# Antibody mutations at an acidic site on ribonuclease VapC

This site on ribonuclease VapC crowds carboxylates together beside a hydrophobic patch and several arginines. An antibody Fv covering it must compensate for the water it strips from charged groups of both signs.

Target sequence: MRFVDANVFIYVLVGSPREDYETARRILRRIEGGEEAITSTAILQEVIDWLEYNGRRREVGDFLKAVNSYLTLRKASPTWEDMLSALDRMEEADLDYVDALTLQIMAREGVEEIYSNDRDFDRVPGVRRIWR

Starting Fv: VH: QVQLQQSDAELVKPGASVKISCKASGYIGIRERIHWVKQKPEQGLEWIGYINTKSGKTKYNEKFKGKATLTADKSSSTAYMQLNSLTSEDSAVYFCKMRENEYWGQGTTLTVSS VL: DIVMTQSQKFMSTSLGNRVSVTCKASQNIGRNVAWFQQKPGQSPKTLIYSASNRDSGVPDRFTGSGSGTDFTLTINNVQSEDLAEYFCQQYTPRTQTFGGGTKLEIK

The predicted pose of the binder on its target:
């Protein structure tokens, strides 16, 4: 099972660069086709924030409906303990808070692989980044 | 394609300040770090620090604290580095780079000369 | 600070040969190493990240290996366009530091 980072959704919403769009689209197609995956409500909030910031607020409902249609995509909610534990990960690995929270949720869910175009995850021990 | 476009070369006098820009295009605009690197001819590369363009968080190499100030303008996808109290030792080519090592700007040559 | 040492400042080789550029870290940095190429008057170009992963568009004749403290960039079938300076970089969470560079000359 693999965690799905925000940039997977965002590349599909943007449609460019072509290579990254096509990679992200292949990832989501595998999930639509029944690959089991997990994301978090914090990641989905990041995508919603991106839509609003870029003047695409009207698409928020359609985005959430699309995500809901991925039957094998689990959505984990951060716990209060996850939020506190993420602070240690921020400092230890010099990560942004959302990345640190993602790692904490992945650890809690026993997930070691992440779909992401963010190379910051390559320096995290025990995590394998997948961009294909 | 993601590109990092830096401002033009600068010729400045000792004691002045300069502000170098780095504009990202083709960039999706989420949780990105812009790093700055100094390169002098026939010398190595030195990491100056980074700025997170979303949060405004900065981190500096201790050597450059007080010399460099990193800022960003989210609305224009532009990062800035200000160098203060310039001396001839600040003459170098300065690069911005995005994420750890994925995209490099073209470099900005700074010449500090009387 | 983590010191990155490239013990060979210059290397000479012939077209078609295999060359290895080495880099040693002063402490264990796992796989947090990148390699980049810089030609005169140009910006650096990333070749390898995470010790062994090729950047997009980099020919497969460039390979990276190593972990911990000892890292190697290998260039197979050296081409004339490979005339450049090669740098390693560590990027552990605390700081980033660079090796001193290795200039590759082709005879």
């Amino acid at each position: 099972m693999r965690f799905v980072d925000a940039n997977v959704f965002i590349y599909v919403l943007v449609g460019s660069p072509r290579e990254d769009y096509e990679t992200a689209r292949r990832i989501l197609r595998r999930i639509e086709g029944g690959e089991e995956a997990i994301t978090s409500t914090a990641i989905l909030q990041e995508v919603i924030d991106w839509l609003e910031y870029n003047g695409r607020r009207r698409e928020v409902g359609d985005f959430l409906k699309a995500v809901n249609s991925y039957l094998t995509l689990r959505k984990a909610s951060p716990t209060w303990e996850d939020m506190l534990s993420a602070l240690d990960r921020m400092e230890e690995a010099d990560l942004d808070y959302v990345d640190a929270l993602t790692l904490q949720i992945m650890a809690r869910e026993g997930v070691e692989e992440i779909y992401s175009n963010d190379r910051d995850f390559d320096r995290v021990p025990g995590v394998r980044r997948i961009w294909r | 394609q993601v590109q990092l476009q830096q401002s033009d070369a600068e010729l400045v006098k000792p004691g002045a300040s300069v502000k170098i820009s780095c504009k990202a295009s083709g960039y999706i605009g989420i949780r990105e770090r812009i790093h700055w690197v100094k390169q002098k001819p026939e010398q190595g590369l030195e990491w100056i620090g980074y700025i997170n363009t979303k949060s405004g968080k900065t981190k500096y190499n201790e050597k450059f604290k007080g010399k460099a100030t990193l800022t960003a303008d989210k609305s224009s996808s532009t990062a800035y580095m200000q160098l203060n109290s310039l001396t001839s030792e600040d003459s170098a080519v300065y690069f911005c780079k995005m994420r750890e090592n994925e995209y490099w700007g073209q470099g900005t040559t700074l010449t500090v000369s009387s | 600070d983590i010191v990155m040492t490239q013990s060979q400042k210059f290397m000479s080789t012939s077209l078609g040969n295999r060359v290895s550029v080495t880099c040693k870290a002063s402490q264990n940095i796992g796989r947090n190493v990148a390699w980049f190429q810089q030609k005169p008057g140009q910006s650096p170009k990333t070749l390898i990240y995470s010790a062994s992963n090729r950047d997009s568009g980099v020919p497969d004749r460039f390979t990276g290996s190593g972990s911990g403290t000892d890292f190697t960039l290998t260039i197979n079938n050296v081409q004339s366009e490979d005339l450049a300076e090669y740098f390693c970089q560590q990027y552990t969470p605390r700081t980033q530091t660079f090796g001193g560079g290795t200039k590759l000359e082709i005879k």

All structures and binding changes were computed, and none was checked by measurement. Antibody residues carry HC (heavy chain) or LC (light chain), and unprefixed residues belong to VapC. Numbering is sequential along each chain. Each candidate was made from, and compared with, the reference: the best design so far.

## 1. HC R99N and HC N101G

The CDR-H3 mutations HC R99N and HC N101G were expected to enhance affinity greatly, and this candidate became the reference. HC R99 had hydrogen-bonded to the N117 backbone, whereas the asparagine bonded to D120. HC N101 had grazed R119, and the glycine grazed N117. An unfavorable approach of HC E100 to D120 also disappeared. Smaller residues may have let the loop settle better, though neither mutation was tested alone.

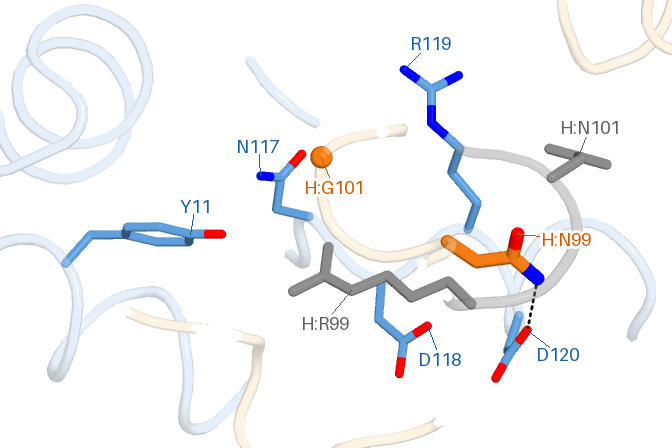
HC R99N and HC N101G near N117, R119 and D120, with old side chains gray, new ones orange and target residues blue. The close-ups each come from a single predicted structure, whose polar contacts are dashed; only those that persist from model to model count as bonds in the text.

## 2. HC E102W and HC Y103T

With HC E102W and HC Y103T in CDR-H3, the Fv was far less likely to bind, by the model, and both were discarded. HC E102 had formed a salt bridge with R119, and HC Y103 had rested against P17. Removing those interactions was a plausible cause, but the candidate could not be placed reliably on the target.

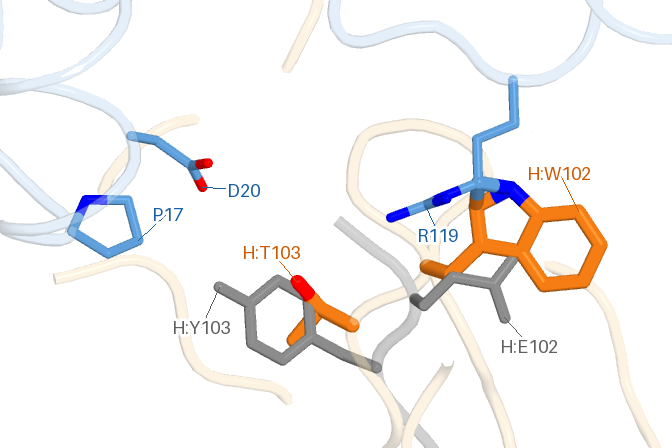
HC E102W and HC Y103T with P17, D20 and R119.

## 3. LC Y49N

The framework mutation LC Y49N left predicted affinity about unchanged and was not kept. The tyrosine had lain against D122 and R129, while the asparagine only brushed these and R119. HC N99 gained contact with R119, perhaps offsetting the loss of the ring.

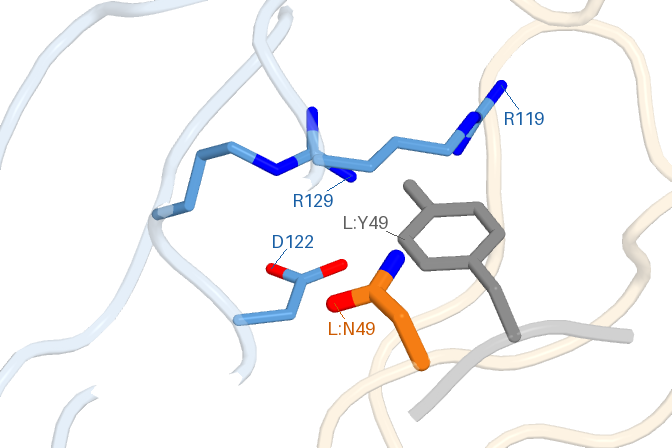
LC Y49N beside R119, D122 and R129.

## 4. HC K57S and HC N99E

Combining HC K57S in CDR-H2 with HC N99E in CDR-H3 was expected to reduce affinity sharply, so the reference stood. The lysine had paired with D94, and the asparagine had hydrogen-bonded to D120. No dependable structure emerged. A carboxylate beside D120 would probably be repelled, but that cost could not be separated from losing the lysine.

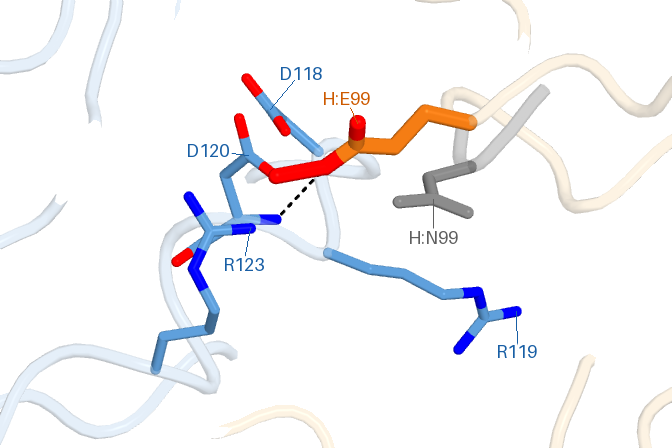
HC N99E among D118, R119, D120 and R123.

## 5. HC R31Y and HC N99E

HC R31Y in CDR-H1, together with HC N99E, made binding far less likely in the model, and neither was retained. HC R31 had formed salt bridges with D5, E46 and D99, which a neutral tyrosine cannot do. The candidate's binding geometry was uncertain, and the added glutamate may have shared the blame.

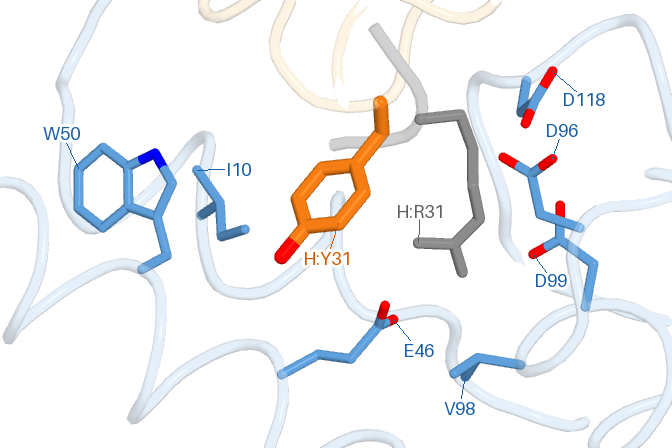
HC R31Y, superimposed on the reference pose, near E46, D96, V98 and D99.

## 6. HC G101W and HC E102K

A large loss of affinity was predicted for HC G101W with HC E102K in CDR-H3, and the pair was dropped. The glycine had only skimmed N117, while the glutamate had paired with R119. Tryptophan may have crowded the loop and lysine may have repelled R119, but there was no trustworthy pose to show either.

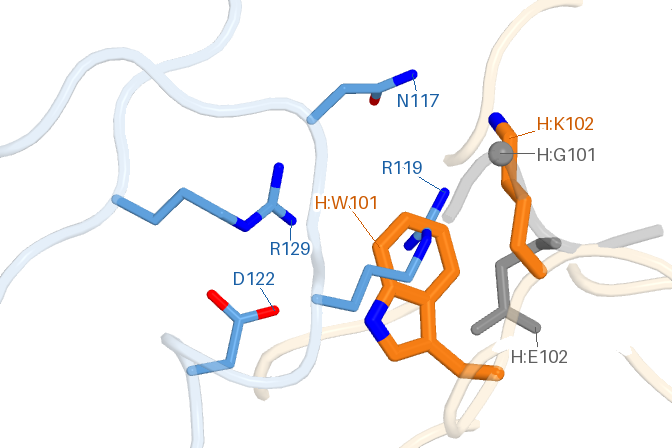
HC G101W and HC E102K, superimposed on the reference pose, with N117, R119 and D122.

## 7. LC P93T

In CDR-L3, LC P93T was expected to reduce affinity and was set aside. Proline had sat against A93 and R123, whereas threonine scarcely reached R123. LC R94 gained a salt bridge to D94, but HC K57 lost its own, and HC N99 lost its hydrogen bond to D120. The cost may have come from this wider rearrangement.

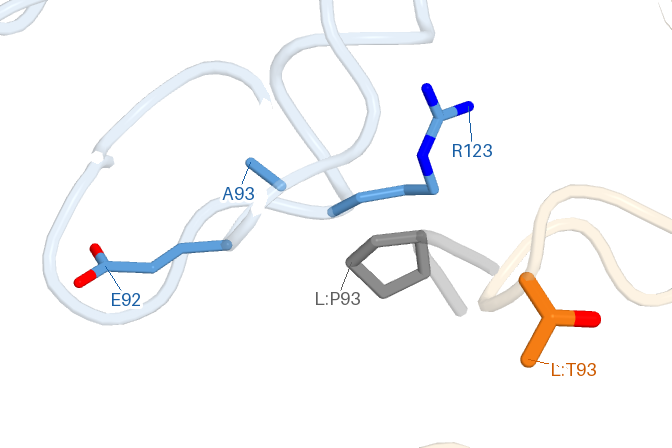
LC P93T next to E92, A93 and R123.

## 8. HC E100I

The model found the Fv more likely to bind with HC E100I in CDR-H3, making this the new reference. The glutamate had contacted N7, N117 and D118 and hydrogen-bonded to Y11, but its charge lay close to that of D118. Isoleucine kept the packing without the charge. Relief from repulsion apparently outweighed the lost hydrogen bond.

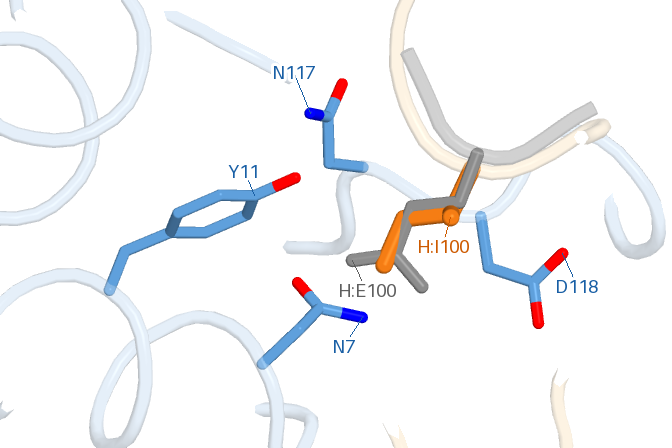
HC E100I with N7, Y11, N117 and D118.

## 9. HC N52R

HC N52R in CDR-H2 lowered expected affinity, so asparagine stayed. Its hydrogen bond to D96 had given way to arginine salt bridges with D94 and D96 and a bond to the D94 backbone. However, HC R33 lost its pairing with D94, and HC K97 came near the like-charged R119. The new arginine may have competed for acids that were already engaged.

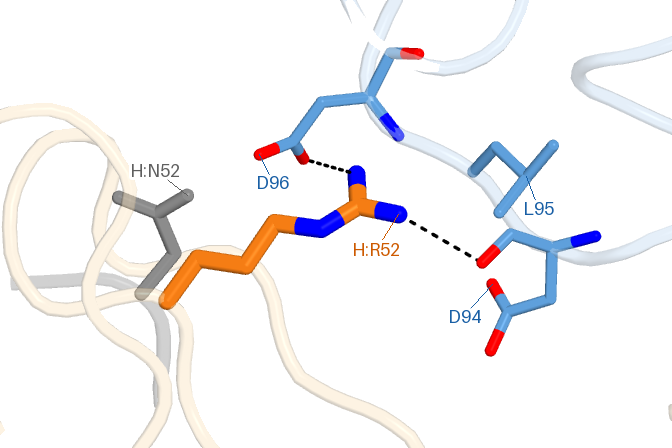
HC N52R beside D94, L95 and D96.

## 10. HC G29L, HC I30P and HC R33K

Together, HC G29L, HC I30P and HC R33K in CDR-H1 were expected to enhance affinity, and all entered the reference. Where glycine had made no lasting contact, leucine nestled against N7, I10 and Y11. Isoleucine had touched D49 and W50, while proline met I10, E46 and W50. Lysine paired with D120 in place of the arginine's D94 and D96. Fuller coverage of the hydrophobic patch was a plausible benefit, though no mutation was isolated.

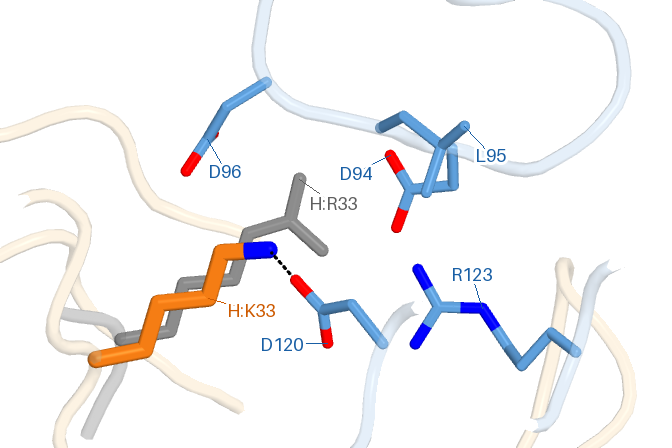
HC R33K among D94, D96, D120 and R123.

## 11. HC L29P and HC R31E

The candidate carrying HC L29P and HC R31E in CDR-H1 was much less likely to bind, by the model, and went no further. Proline gave up the leucine's hold on N7, I10 and Y11 and merely grazed W50. Glutamate lost the arginine's salt bridges to D5, E46 and D99 and put negative charge near D96. Both lost packing and reversed charge could have contributed.

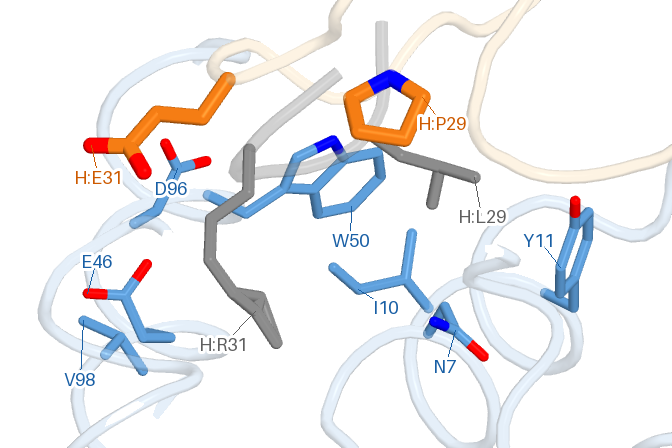
HC L29P and HC R31E with N7, I10, Y11, E46 and D96.

## 12. HC G101P, LC D55A and LC P93T

Predicted affinity fell with HC G101P in CDR-H3, LC D55A in CDR-L2 and LC P93T in CDR-L3, leaving the reference unchanged. HC P101 touched Y11 and P17 but lacked the glycine's backbone hydrogen bond to N117. Neither LC D55 nor its replacement engaged the target consistently. LC P93T again lost contact with A93 and, having been unfavorable alone, may have explained part of the decline.

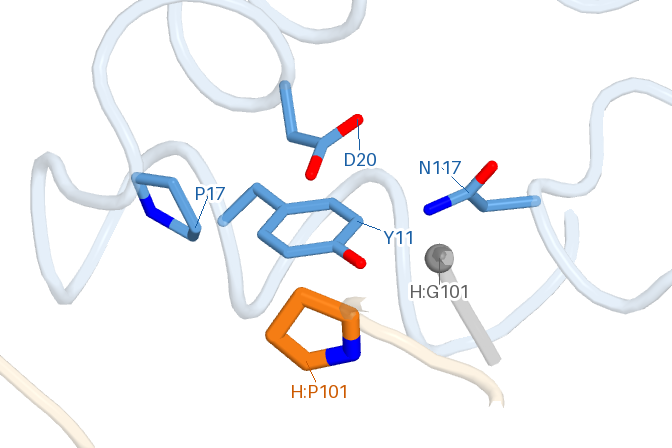
HC G101P near Y11, P17, D20 and N117.

## 13. HC K57R

HC K57R in CDR-H2 was expected to leave affinity much the same and was not adopted. Lysine had paired with D94, and arginine reached both D94 and D96. The extra salt bridge seemed to add little, perhaps because D96 already had a partner in HC N52.

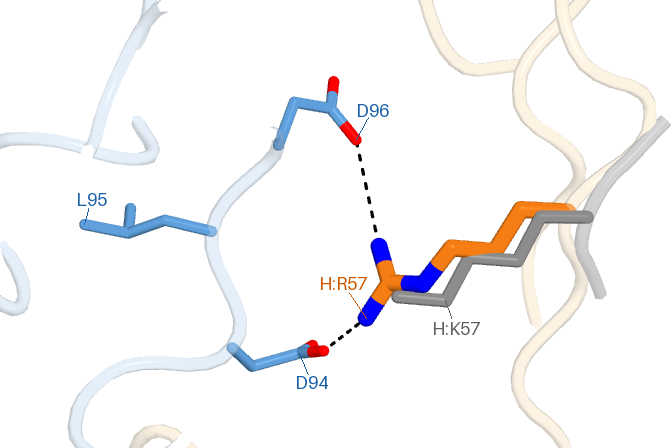
HC K57R alongside D94, L95 and D96.

## 14. LC Y49W and LC P93I

LC Y49W in the framework and LC P93I in CDR-L3 made binding more likely, by the model, and both joined the reference. Tryptophan lay against R129 and W131, where tyrosine had met D122 and R129. Isoleucine traded the proline's contact with A93 for a light touch on R123. LC N32, LC S56 and LC Y91 gained contacts, while HC K57 and HC K59 lost their salt bridges to D94. Closer engagement of the light chain may have supplied the gain, which could not be assigned to either mutation.

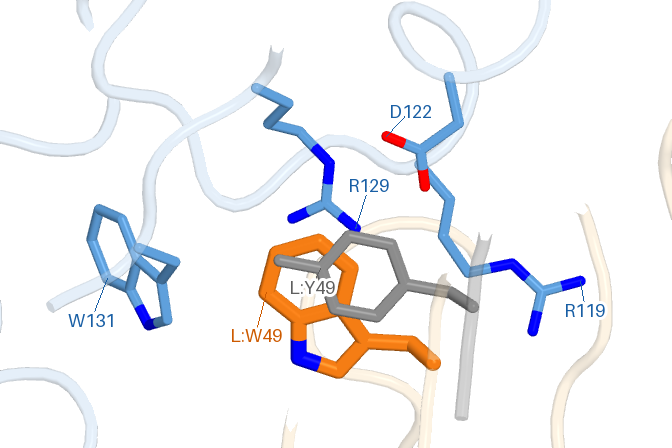
LC Y49W with R119, D122, R129 and W131.

## 15. HC K33S

A reduction in affinity was expected from HC K33S in CDR-H1, so lysine was retained. Its salt bridge to D120 vanished, serine found no stable partner, and HC N99 lost a hydrogen bond to D118. This single mutation suggested that the position benefited from a long, positive side chain.

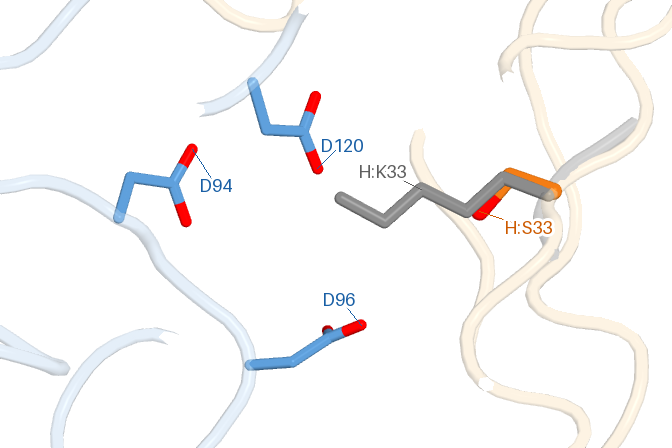
HC K33S near D94, D96 and D120.

## 16. HC P30K and HC N52G

With HC P30K in CDR-H1 and HC N52G in CDR-H2, the model rated binding less likely, and the reference held. Lysine formed a salt bridge with D49 but abandoned the proline's packing against I10, E46 and W50, and neighboring HC L29 lost touch with N7 and Y11. Glycine removed the hydrogen bond to D96. The new charge pairing apparently did not repay these losses.

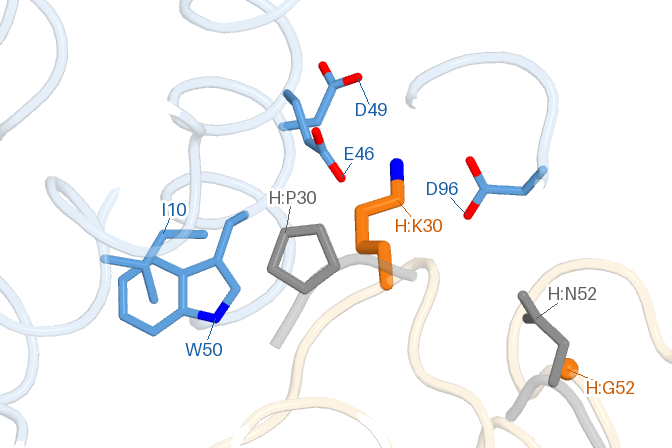
HC P30K and HC N52G with I10, E46, D49, W50 and D96.

## 17. HC Y27I, HC P30K and HC N99K

HC Y27I and HC P30K in CDR-H1, plus HC N99K in CDR-H3, were expected to reduce affinity and were not carried forward. Tyrosine had covered I10, V14 and W50 and bonded to the S16 backbone, whereas isoleucine only brushed W50. HC K30 again left the proline's site for D49. HC K99 replaced hydrogen bonds to D118 and D120 with salt bridges, but any benefit may have been masked by poorer CDR-H1 packing.

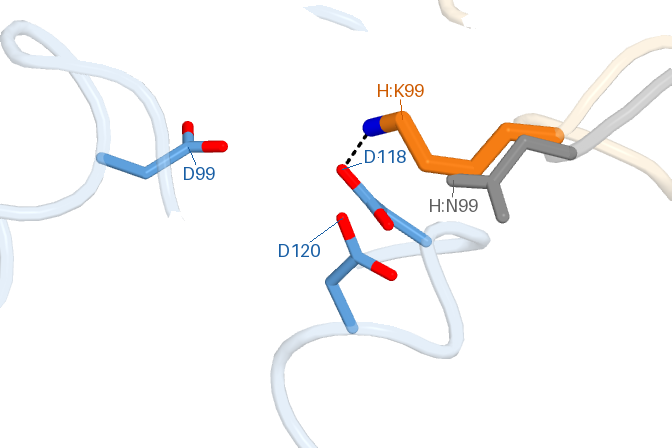
HC N99K beside D99, D118 and D120.

## The best design

Candidate 14 was the best overall and was predicted to bind far better than the starting Fv, with a confidently modelled interface. It carried HC G29L, HC I30P, HC R33K, HC R99N, HC E100I, HC N101G, LC Y49W and LC P93I.

Final Fv: VH: QVQLQQSDAELVKPGASVKISCKASGYILPREKIHWVKQKPEQGLEWIGYINTKSGKTKYNEKFKGKATLTADKSSSTAYMQLNSLTSEDSAVYFCKMNIGEYWGQGTTLTVSS VL: DIVMTQSQKFMSTSLGNRVSVTCKASQNIGRNVAWFQQKPGQSPKTLIWSASNRDSGVPDRFTGSGSGTDFTLTINNVQSEDLAEYFCQQYTIRTQTFGGGTKLEIK

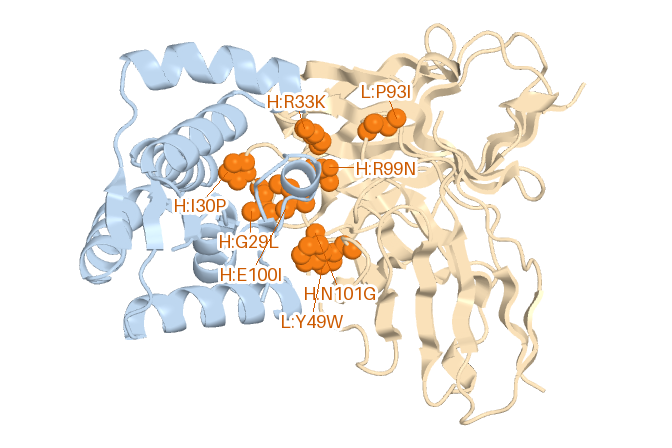
The final complex, with VapC pale blue, the Fv pale orange and side chains that differ from the start as orange spheres.

## What VapC wanted from a binder

The predictions favored charges at specific places: HC R31 among D5, E46 and D99, HC K33 against D120, and HC E102 against R119. Elsewhere near the acids they favored neutral residues, with HC N52 and HC N99 as hydrogen-bonding amides, HC I100 as nonpolar packing and HC G101 keeping the loop small.

On the patch formed by I10, Y11, V14 and W50, they favored the aromatic and aliphatic side chains of HC Y27, HC L29 and HC P30. The preferred light chain laid the large ring of LC W49 against R129 and W131. Of these preferences, only those for HC K33, HC N52 and HC I100 were isolated by single mutations.

The predictions argued against placing carboxylates beside the target's acids, removing the matched charges or trading CDR-H1 packing for ion pairs. Extra salt bridges around D94 and D96 brought no expected gain in affinity.